Client: The target is an acyl-CoA thioesterase domain-containing protein from Catenulispora.

Target sequence: MSEPFYRRVGDTAFEPTQATESPWDQSLQHGGPPSALLLGEIEKVTAGHGRIASAQIDFLGVIPRKTGTVEVRTLRPGRRVRLDAATLTIDGKVAAEARCWTIATNPGAEKQVEHRTVALPAIPDAAPDLSLIH

Starting minibinder: HRDRRFRPVLVVVLDLRAAGADRLVRIVVEVFLSEDGRRVVILVHVNGKVRVEEDERDPRAPLHLSIRIRFDDDSVEVSVRFGGVTVVFRAS

This is the structural model for those sequences.
């Protein structure tokens, strides 16, 4: 049983667990957990309709390790193709946004939606040495 | 240009199910900045295949990251933009 990154504490409110902690600043989340949260919340409204055809995720600033709210909106409804967006707001500021185009699939193609696991990287012990790249 | 240690700024790991495909696609984006913020390294991994880009950036630019993922029938395209630097990676 995997440890969740968030605990749902309200209808649209999510409290980050310690697993979201940035390795560089303990008061911040790293980028993986918010991405998984936004896409996961979009997928809860689209799961019966299809799979993601494209996604865009924008990080608009630091993401504090505080309870945030996620609002999901359908920007373009449709049977075959649809566009949905999610916005993470913390302390009244938008921290990250996602948009997903979803394309309809056969019913059999939906088997793994409920078992989707977002694997997030382990917190690094130290910054990588990239001197060989330059 | 300087030989400086880079620091990670952001790591994003996504496992997505592509439309029309029966398999998960794992996408990893890693962004590193030099200590003075004038150099950036962006690594994009798609199902184990890696592309690395290094470039100069304005150190005053906001630290905004945008990741766009598009699935075709046989491939995935990942576009990453950070501080004016864009990396596009396509994998099948």
């Amino acid at each position: 049983m995997s440890e969740p990154f968030y605990r749902r504490v309200g209808d649209t409110a999510f409290e980050p667990t310690q697993a979201t902690e940035s390795p560089w600043d303990q008061s911040l989340q790293h980028g993986g957990p918010p991405s998984a949260l936004l896409l996961g919340e979009i997928e809860k409204v689209t799961a019966g309709h299809g799979r993601i055809a494209s996604a865009q995720i924008d990080f608009l600033g630091v993401i504090p390790r505080k309870t945030g709210t996620v609002e999901v909106r359908t920007l373009r409804p449709g049977r075959r193709v649809r566009l949905d967006a999610a916005t993470l707001t913390i302390d009244g500021k938008v921290a990250a946004e996602a948009r997903c185009w979803t394309i309809a699939t056969n019913p059999g193609a939906e088997k793994q939606v409920e078992h989707r696991t977002v694997a997030l990287p382990a917190i690094p012990d130290a910054a990588p040495d990239l001197s060989l790249i330059h | 240009h300087r030989d400086r240690r880079f620091r990670p700024v952001l790591v994003v790991v996504l496992d997505l199910r592509a439309a029309g495909a029966d398999r998960l696609v794992r996408i990893v984006v890693e962004v590193f900045l030099s200590e003075d913020g004038r150099r950036v390294v962006i690594l994009v991994h798609v199902n184990g295949k890696v592309r690395v880009e290094e470039d100069e950036r304005d150190p005053r630019a906001p630290l905004h990251l945008s990741i766009r993922i598009r699935f075709d029938d046989d491939s995935v395209e990942v576009s990453v933009r950070f501080g004016g630097v864009t990396v596009v990676f396509r994998a099948s």

Consultant: Every structure and effect described here comes from a computational model and remains unverified by measurement.

Client: For the first step, evaluate glutamate in place of the binder's Arg5, tyrosine in place of Leu65 and leucine in place of Phe71.

Consultant: Predicted affinity falls sharply. Position 5 has no steady contact either way, and Tyr65 keeps leucine's hold on target Phe59. Leu71 retains a backbone hydrogen bond to target Ala53 but no longer rests against it. The binder shifts, and its Ser66 loses a hydrogen bond to target Gln56. No single mutation can be blamed, and the starting design remains the parent, the design we build on.

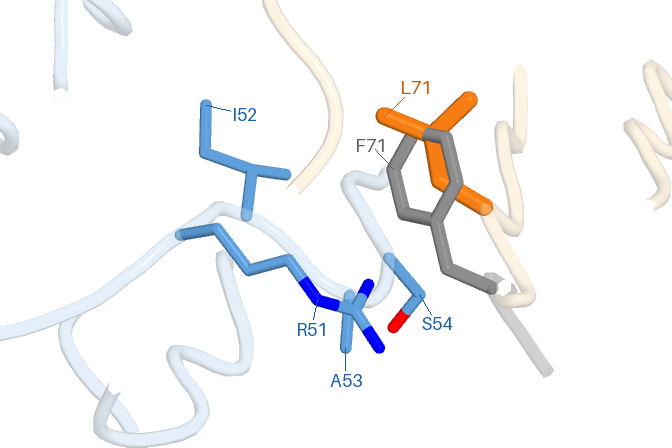
Leucine in place of Phe71 near target Arg51, Ile52, Ala53 and Ser54, with the old side chain gray, the new one orange and target residues blue. Here and below, any dashes link polar atoms that lie close in one sampled model; the text counts only contacts that most of the models share.

Client: Are threonine in place of both Leu14 and Ala19, and histidine in place of Phe71, bad news for binding?

Consultant: Yes, the model predicts weaker binding. Thr19 still meets target Arg51, but Thr14 loses leucine's contacts with target Ser35 and Leu39. His71 keeps only the backbone bond, giving up the packing against target Ile52 and Ala53. Polar groups may suit these largely nonpolar patches poorly.

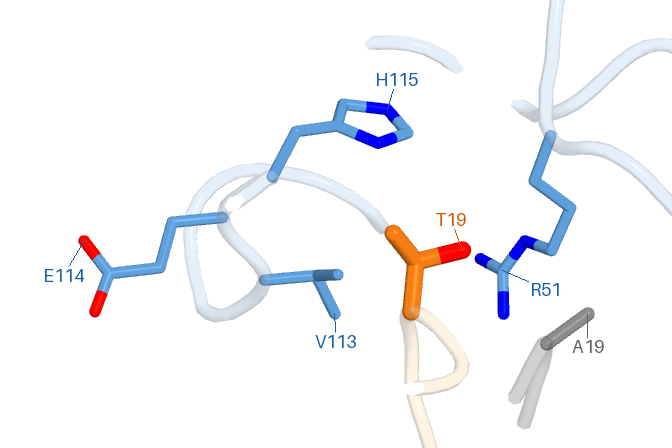
Threonine in place of Ala19 near target Arg51, Val113, Glu114 and His115, with the old binder laid onto the new pose.

Client: Does valine in place of Arg26 improve on the parent?

Consultant: No, they are predicted to be roughly equal. Neither side chain steadily touches the target from the binder's second strand, so the parent stays.

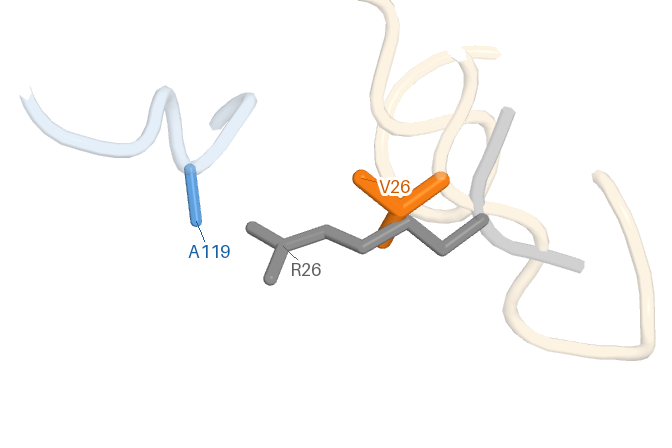
Valine in place of Arg26, with target Ala119.

Client: Evaluate leucine in place of Ala21, and lysine in place of both Glu54 and Arg70.

Consultant: There is no discernible effect on predicted affinity. Position 21 stays out of contact, and Lys70 lies against target Ser54 as arginine does. Lys54 adds a hydrogen bond to the backbone of target Ile133, without a net benefit.

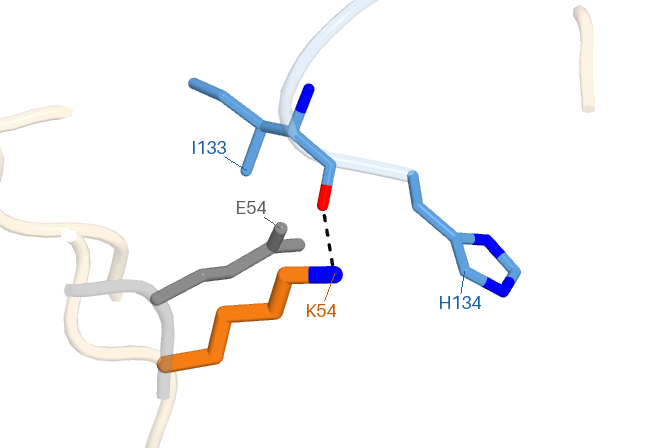
Lysine in place of Glu54, beside target Ile133 and His134.

Client: Is serine in place of Val12 bad news?

Consultant: No, the prediction is neither good nor bad. This first-strand residue loses target Gly31 but keeps Phe59, while the binder shifts and its Ala19 reaches target Val113. A smaller, polar side chain seems tolerable here.

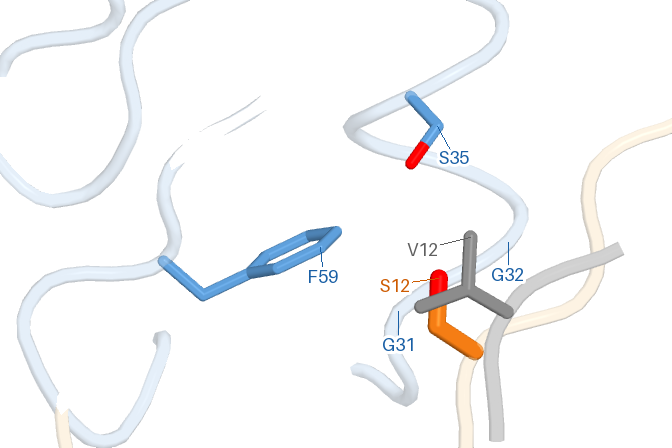
Serine in place of Val12, among target Gly31, Gly32, Ser35 and Phe59.

Client: Do phenylalanine in place of Leu65 and threonine in place of Ile69 improve on the parent?

Consultant: No, the prediction is far worse, and the model cannot place the binder with confidence. In the parent, these fifth-strand residues form backbone hydrogen bonds with target Phe59 and Ala55, pairing strand with strand. Added bulk or polarity might disturb that pairing, but there are no reliable new contacts to judge by.

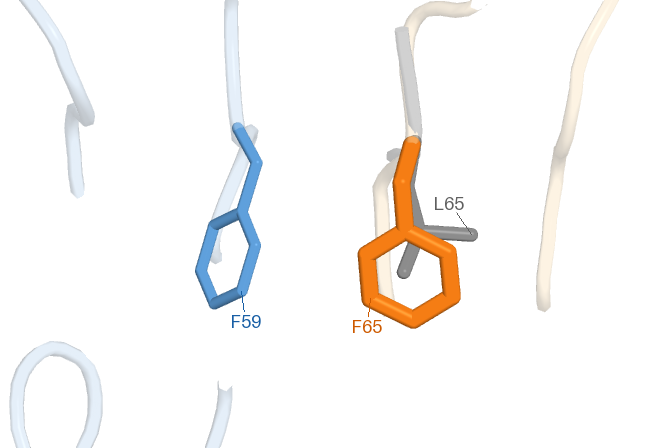
Phenylalanine in place of Leu65, with target Phe59.

Client: Evaluate tryptophan in place of Arg7 and arginine in place of Pro8.

Consultant: Computed affinity decreases. Position 7 has no steady partner before or after, and Arg8 meets target Trp24 as proline does. Binder Glu54 loses target Ile133, but so it does in the harmless Ser12 variant, leaving the decline unexplained.

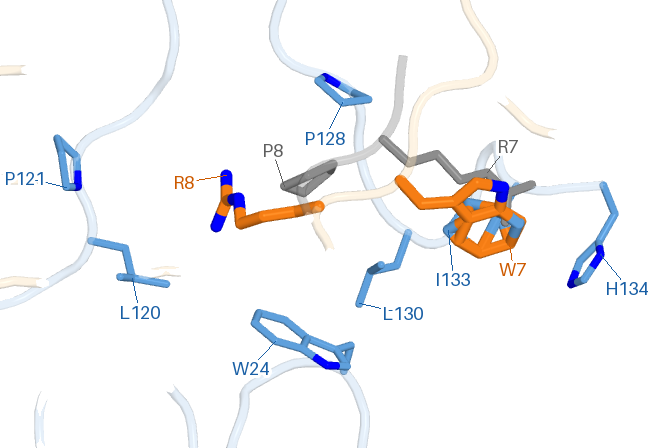
Tryptophan in place of Arg7 and arginine in place of Pro8, with target residues including Trp24, Pro128 and Leu130.

Client: Is phenylalanine in place of His64 bad news?

Consultant: No, it is predicted to be good news. Both rings lie against target Leu60, from the loop before the binder's fifth strand, but the more hydrophobic phenylalanine probably suits leucine better. The binder shifts, bringing its Leu10 to target His30 and its Ile67 to target Phe59, though its Ser66 loses the bond to target Gln56. This becomes the parent.

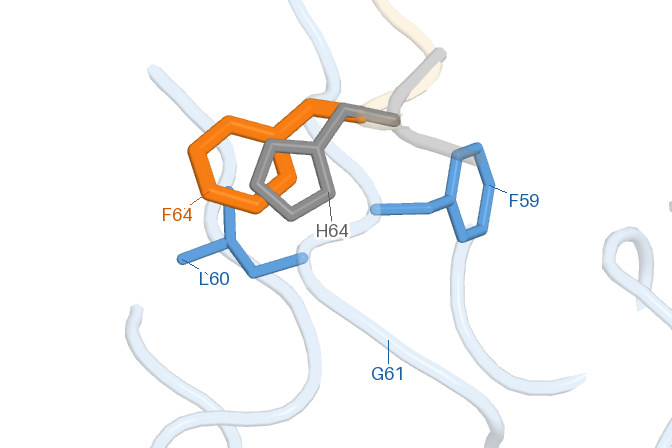
Phenylalanine in place of His64, beside target Phe59, Leu60 and Gly61.

Client: Do arginine in place of Leu43 and arginine in place of Phe64 improve on that parent?

Consultant: No, they are a predicted setback. Position 43 goes from no steady contact to grazing target Pro128. Arg64 still meets target Leu60, but binder Leu10 loses target His30 and Phe59. This fits a nonpolar preference at 64, although Arg43 may share the blame. Phe64 stays.

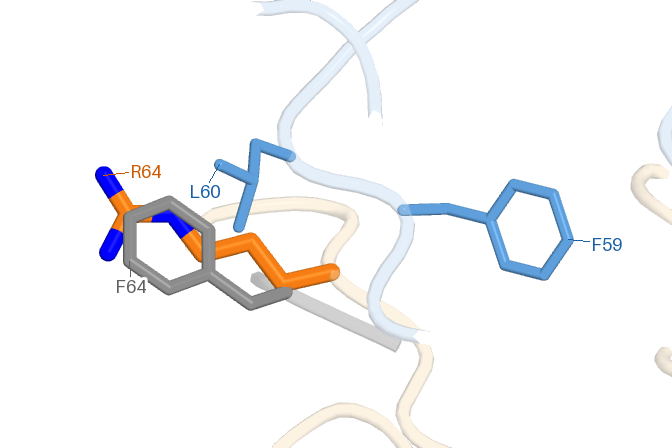
Arginine in place of Phe64, beside target Phe59 and Leu60.

Client: Evaluate proline in place of Val13 and valine in place of Leu14.

Consultant: Predicted affinity increases. Val13 touches target Pro121, whereas Pro13 also reaches target His30 and Gly32 as the binder shifts. Val14 trades leucine's contacts with target Ser35 and Ala36 for light brushes with Ser35, Leu39, Ile57 and Pro121. Compact nonpolar residues may fit this stretch better, though the credit cannot be divided. Both are carried forward.

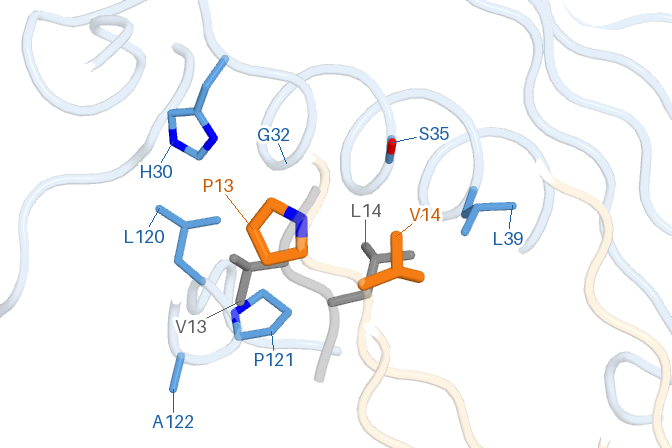
Proline in place of Val13 and valine in place of Leu14, with target residues including His30, Gly32, Ser35, Leu39 and Pro121.

Client: Are valine in place of Leu16 and leucine in place of Phe32 bad news?

Consultant: Yes, modelled binding weakens. Leu16 skims target Leu39, Ile52 and Arg116, while the shorter valine reaches only Ile52. Leu32 gains target Pro128 where phenylalanine has no steady contact, but binder Leu10 loses target His30, Gly31 and Phe59. The pair may unsettle the first strand.

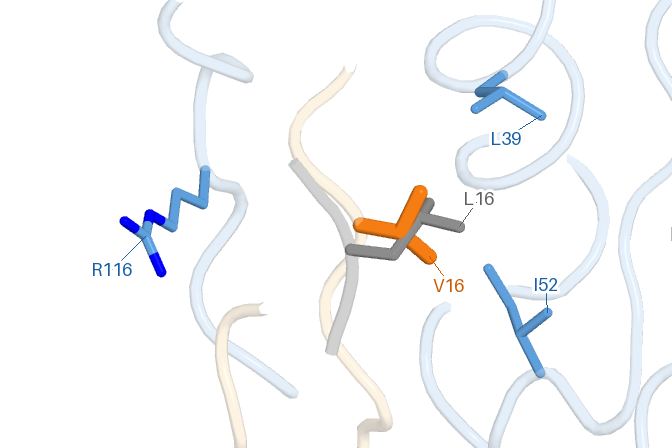
Valine in place of Leu16, near target Leu39, Ile52 and Arg116.

Client: Do glutamine in place of Gly20 and leucine in place of Glu54 improve on the parent?

Consultant: No, they come out about level in the model. Position 20 gives up faint contacts with target Arg51 and Lys111, and position 54 loses target Ile133. These contacts appear dispensable.

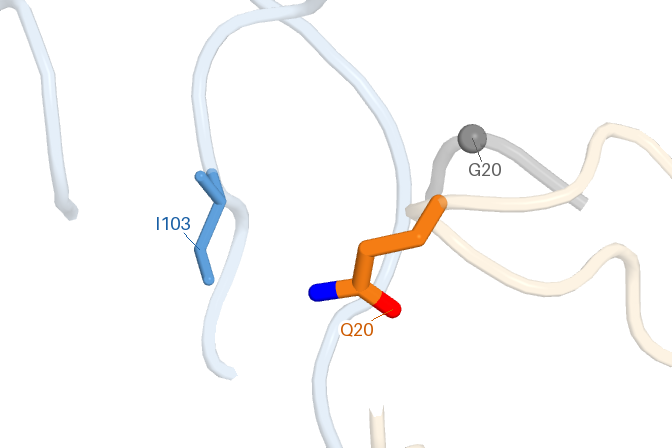
Glutamine in place of Gly20, with target Ile103.

Client: Evaluate tryptophan in place of Phe6, asparagine in place of Leu10 and valine in place of Asp15.

Consultant: Affinity is predicted to rise. The larger Trp6 keeps target Leu130 and adds Pro128. Asn10 exchanges leucine's contacts with target His30, Gly31 and Phe59 for a hydrogen bond to the Gly31 backbone. Val15 loses a backbone bond to target Arg116 but adds Val118 and Leu120 to its contact with Pro121, a nonpolar stretch that plausibly prefers valine to a charge. Binder Val28, Phe32 and Val50 also gain contacts along the target's tail. No mutation is isolated, and all three join the parent.

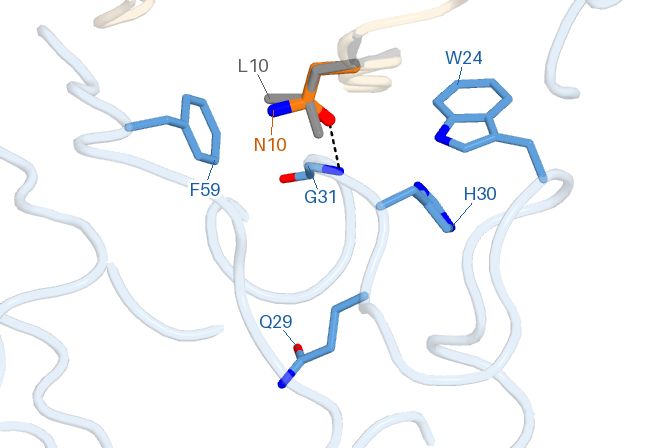
Asparagine in place of Leu10, among target Trp24, Gln29, His30, Gly31 and Phe59.

Client: Is glutamate in place of Arg26 bad news?

Consultant: No, it is predicted to be neutral. In this parent, Arg26 hydrogen-bonds to the backbone of target Ala119 and touches Pro121. Glutamate does neither, though a new salt bridge between binder Arg17 and target Glu114 may compensate.

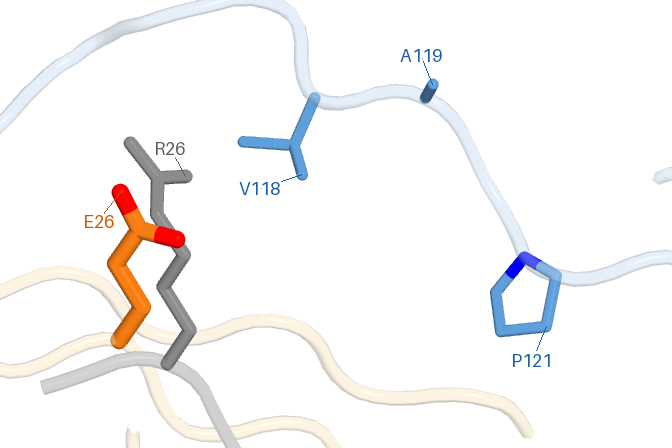
Glutamate in place of Arg26, near target Val118, Ala119 and Pro121.

Client: Do aspartate in place of Val11, proline in place of Ala18 and phenylalanine in place of Leu65 improve on the parent?

Consultant: No, they are a large predicted setback. Val11 nestles among target Pro23, Trp24, His30 and Ile123. Asp11 gains hydrogen bonds but loses Pro23 and Ile123, and burying a charge there is probably costly. Contacts at 18 and 65 are unchanged, while binder Trp6 and Val15 lose some of their hold on the tail. Phe65 is also suspect, since every variant with a ring there fares far worse, though always alongside other mutations.

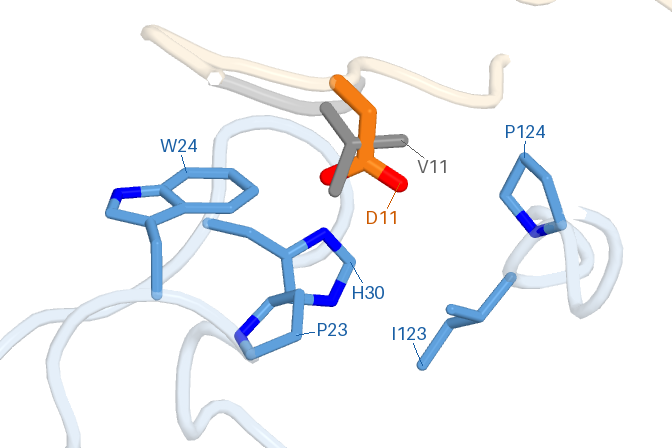
Aspartate in place of Val11, among target Pro23, Trp24, His30, Ile123 and Pro124.

Client: Evaluate glutamine in place of Glu54.

Consultant: Computed affinity is essentially unchanged. Both side chains touch target Ile133 from the binder's fourth strand. Together with the lysine and leucine variants, this suggests that charge matters little here.

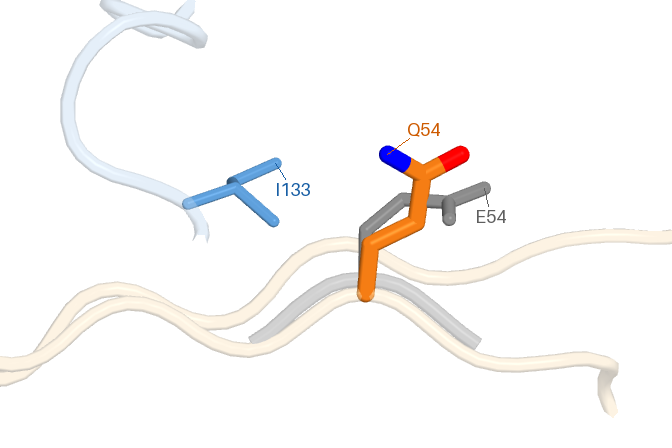
Glutamine in place of Glu54, beside target Ile133.

Client: Is leucine in place of Val50 bad news?

Consultant: No, the model finds little difference. Leu50 loses valine's contact with target Leu132, as does nearby binder Val52, so the tip of the tail seems to contribute little.

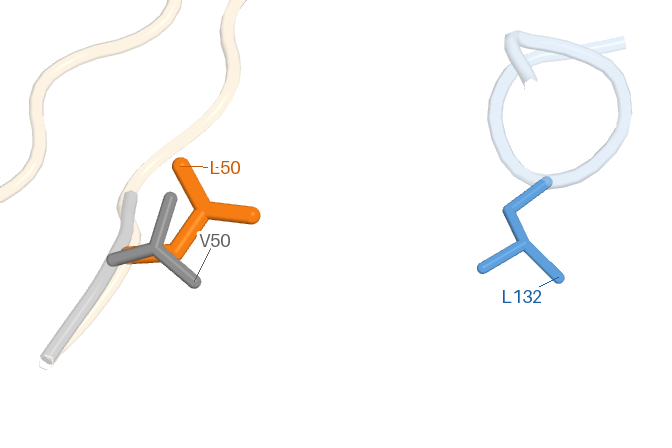
Leucine in place of Val50, with target Leu132.

Client: Does leucine in place of Arg26 improve on the parent?

Consultant: No, the predictions are roughly equal. Leucine keeps the contact with target Pro121, but its side chain cannot hydrogen-bond to target Ala119. That bond again appears optional.

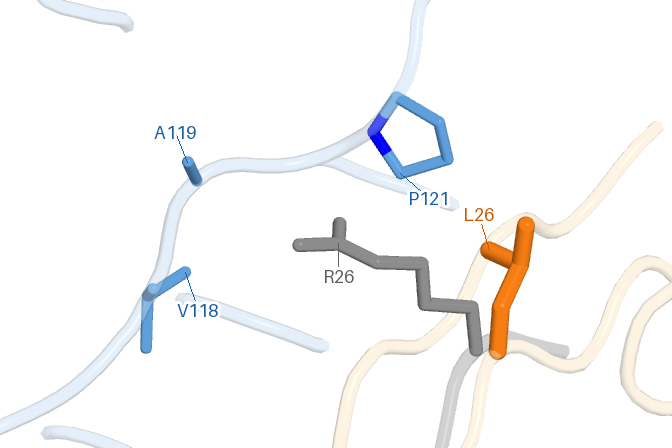
Leucine in place of Arg26, near target Val118, Ala119 and Pro121.

Client: Evaluate glycine in place of Pro8 and isoleucine in place of Leu65.

Consultant: Predicted affinity hardly moves. Gly8 only grazes target Trp24, which binder Phe32 now reaches. Ile65 preserves both the backbone bond and the packing with target Phe59, consistent with this site accepting a leucine-sized aliphatic residue. The parent stays.

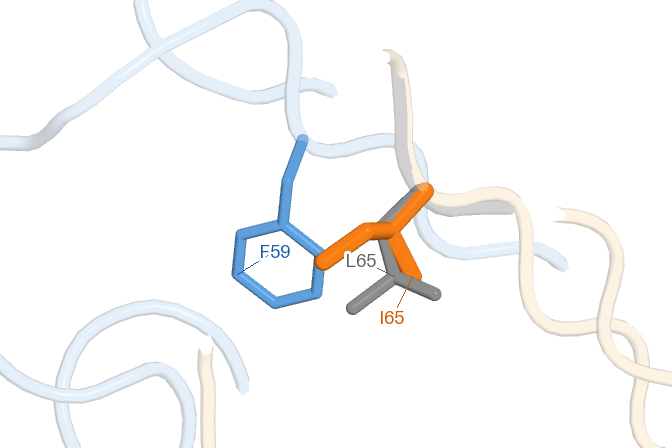
Isoleucine in place of Leu65, beside target Phe59.

Client: Which design is best overall, and what does this target want?

Consultant: The best carries Trp6, Asn10, Pro13, Val14, Val15 and Phe64. It is predicted to bind far better than the starting design, with a confidently modelled interface.

Final sequence: HRDRRWRPVNVVPVVLRAAGADRLVRIVVEVFLSEDGRRVVILVHVNGKVRVEEDERDPRAPLFLSIRIRFDDDSVEVSVRFGGVTVVFRAS

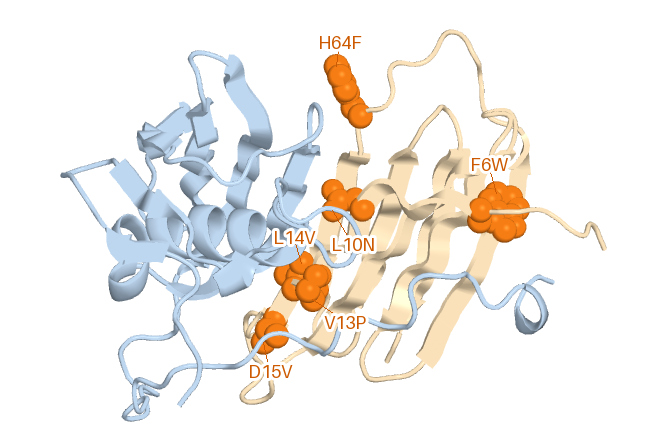
The final complex, with the target pale blue, the binder pale orange and side chains that differ from the start as orange spheres.

Consultant: The predictions favor a binder strand whose residues 65, 67, 69 and 71 pair through the backbone with target Phe59, Ile57, Ala55 and Ala53. They favor leucine or isoleucine at 65 and keeping Ile69 and Phe71. Just before that strand, phenylalanine at 64 against target Leu60 is the only gain traced to a single mutation.

Along the binder's first strand, they favor compact nonpolar residues: Val11 among target Pro23, Trp24, His30 and Ile123, Pro13 between target His30 and Pro121 with Val14 beside it, and Val15 against target Val118, Leu120 and Pro121. The same design has a large aromatic at 6 over target Pro128 and Leu130, and asparagine at 10 bonding to the backbone of target Gly31. Binder positions 26 and 54 tolerate varied chemistry.

The predictions lean against rings at 65, charges at 11 and 64, threonine at 14 or 69, and replacing Phe71, although each warning rests on mutations made in combination.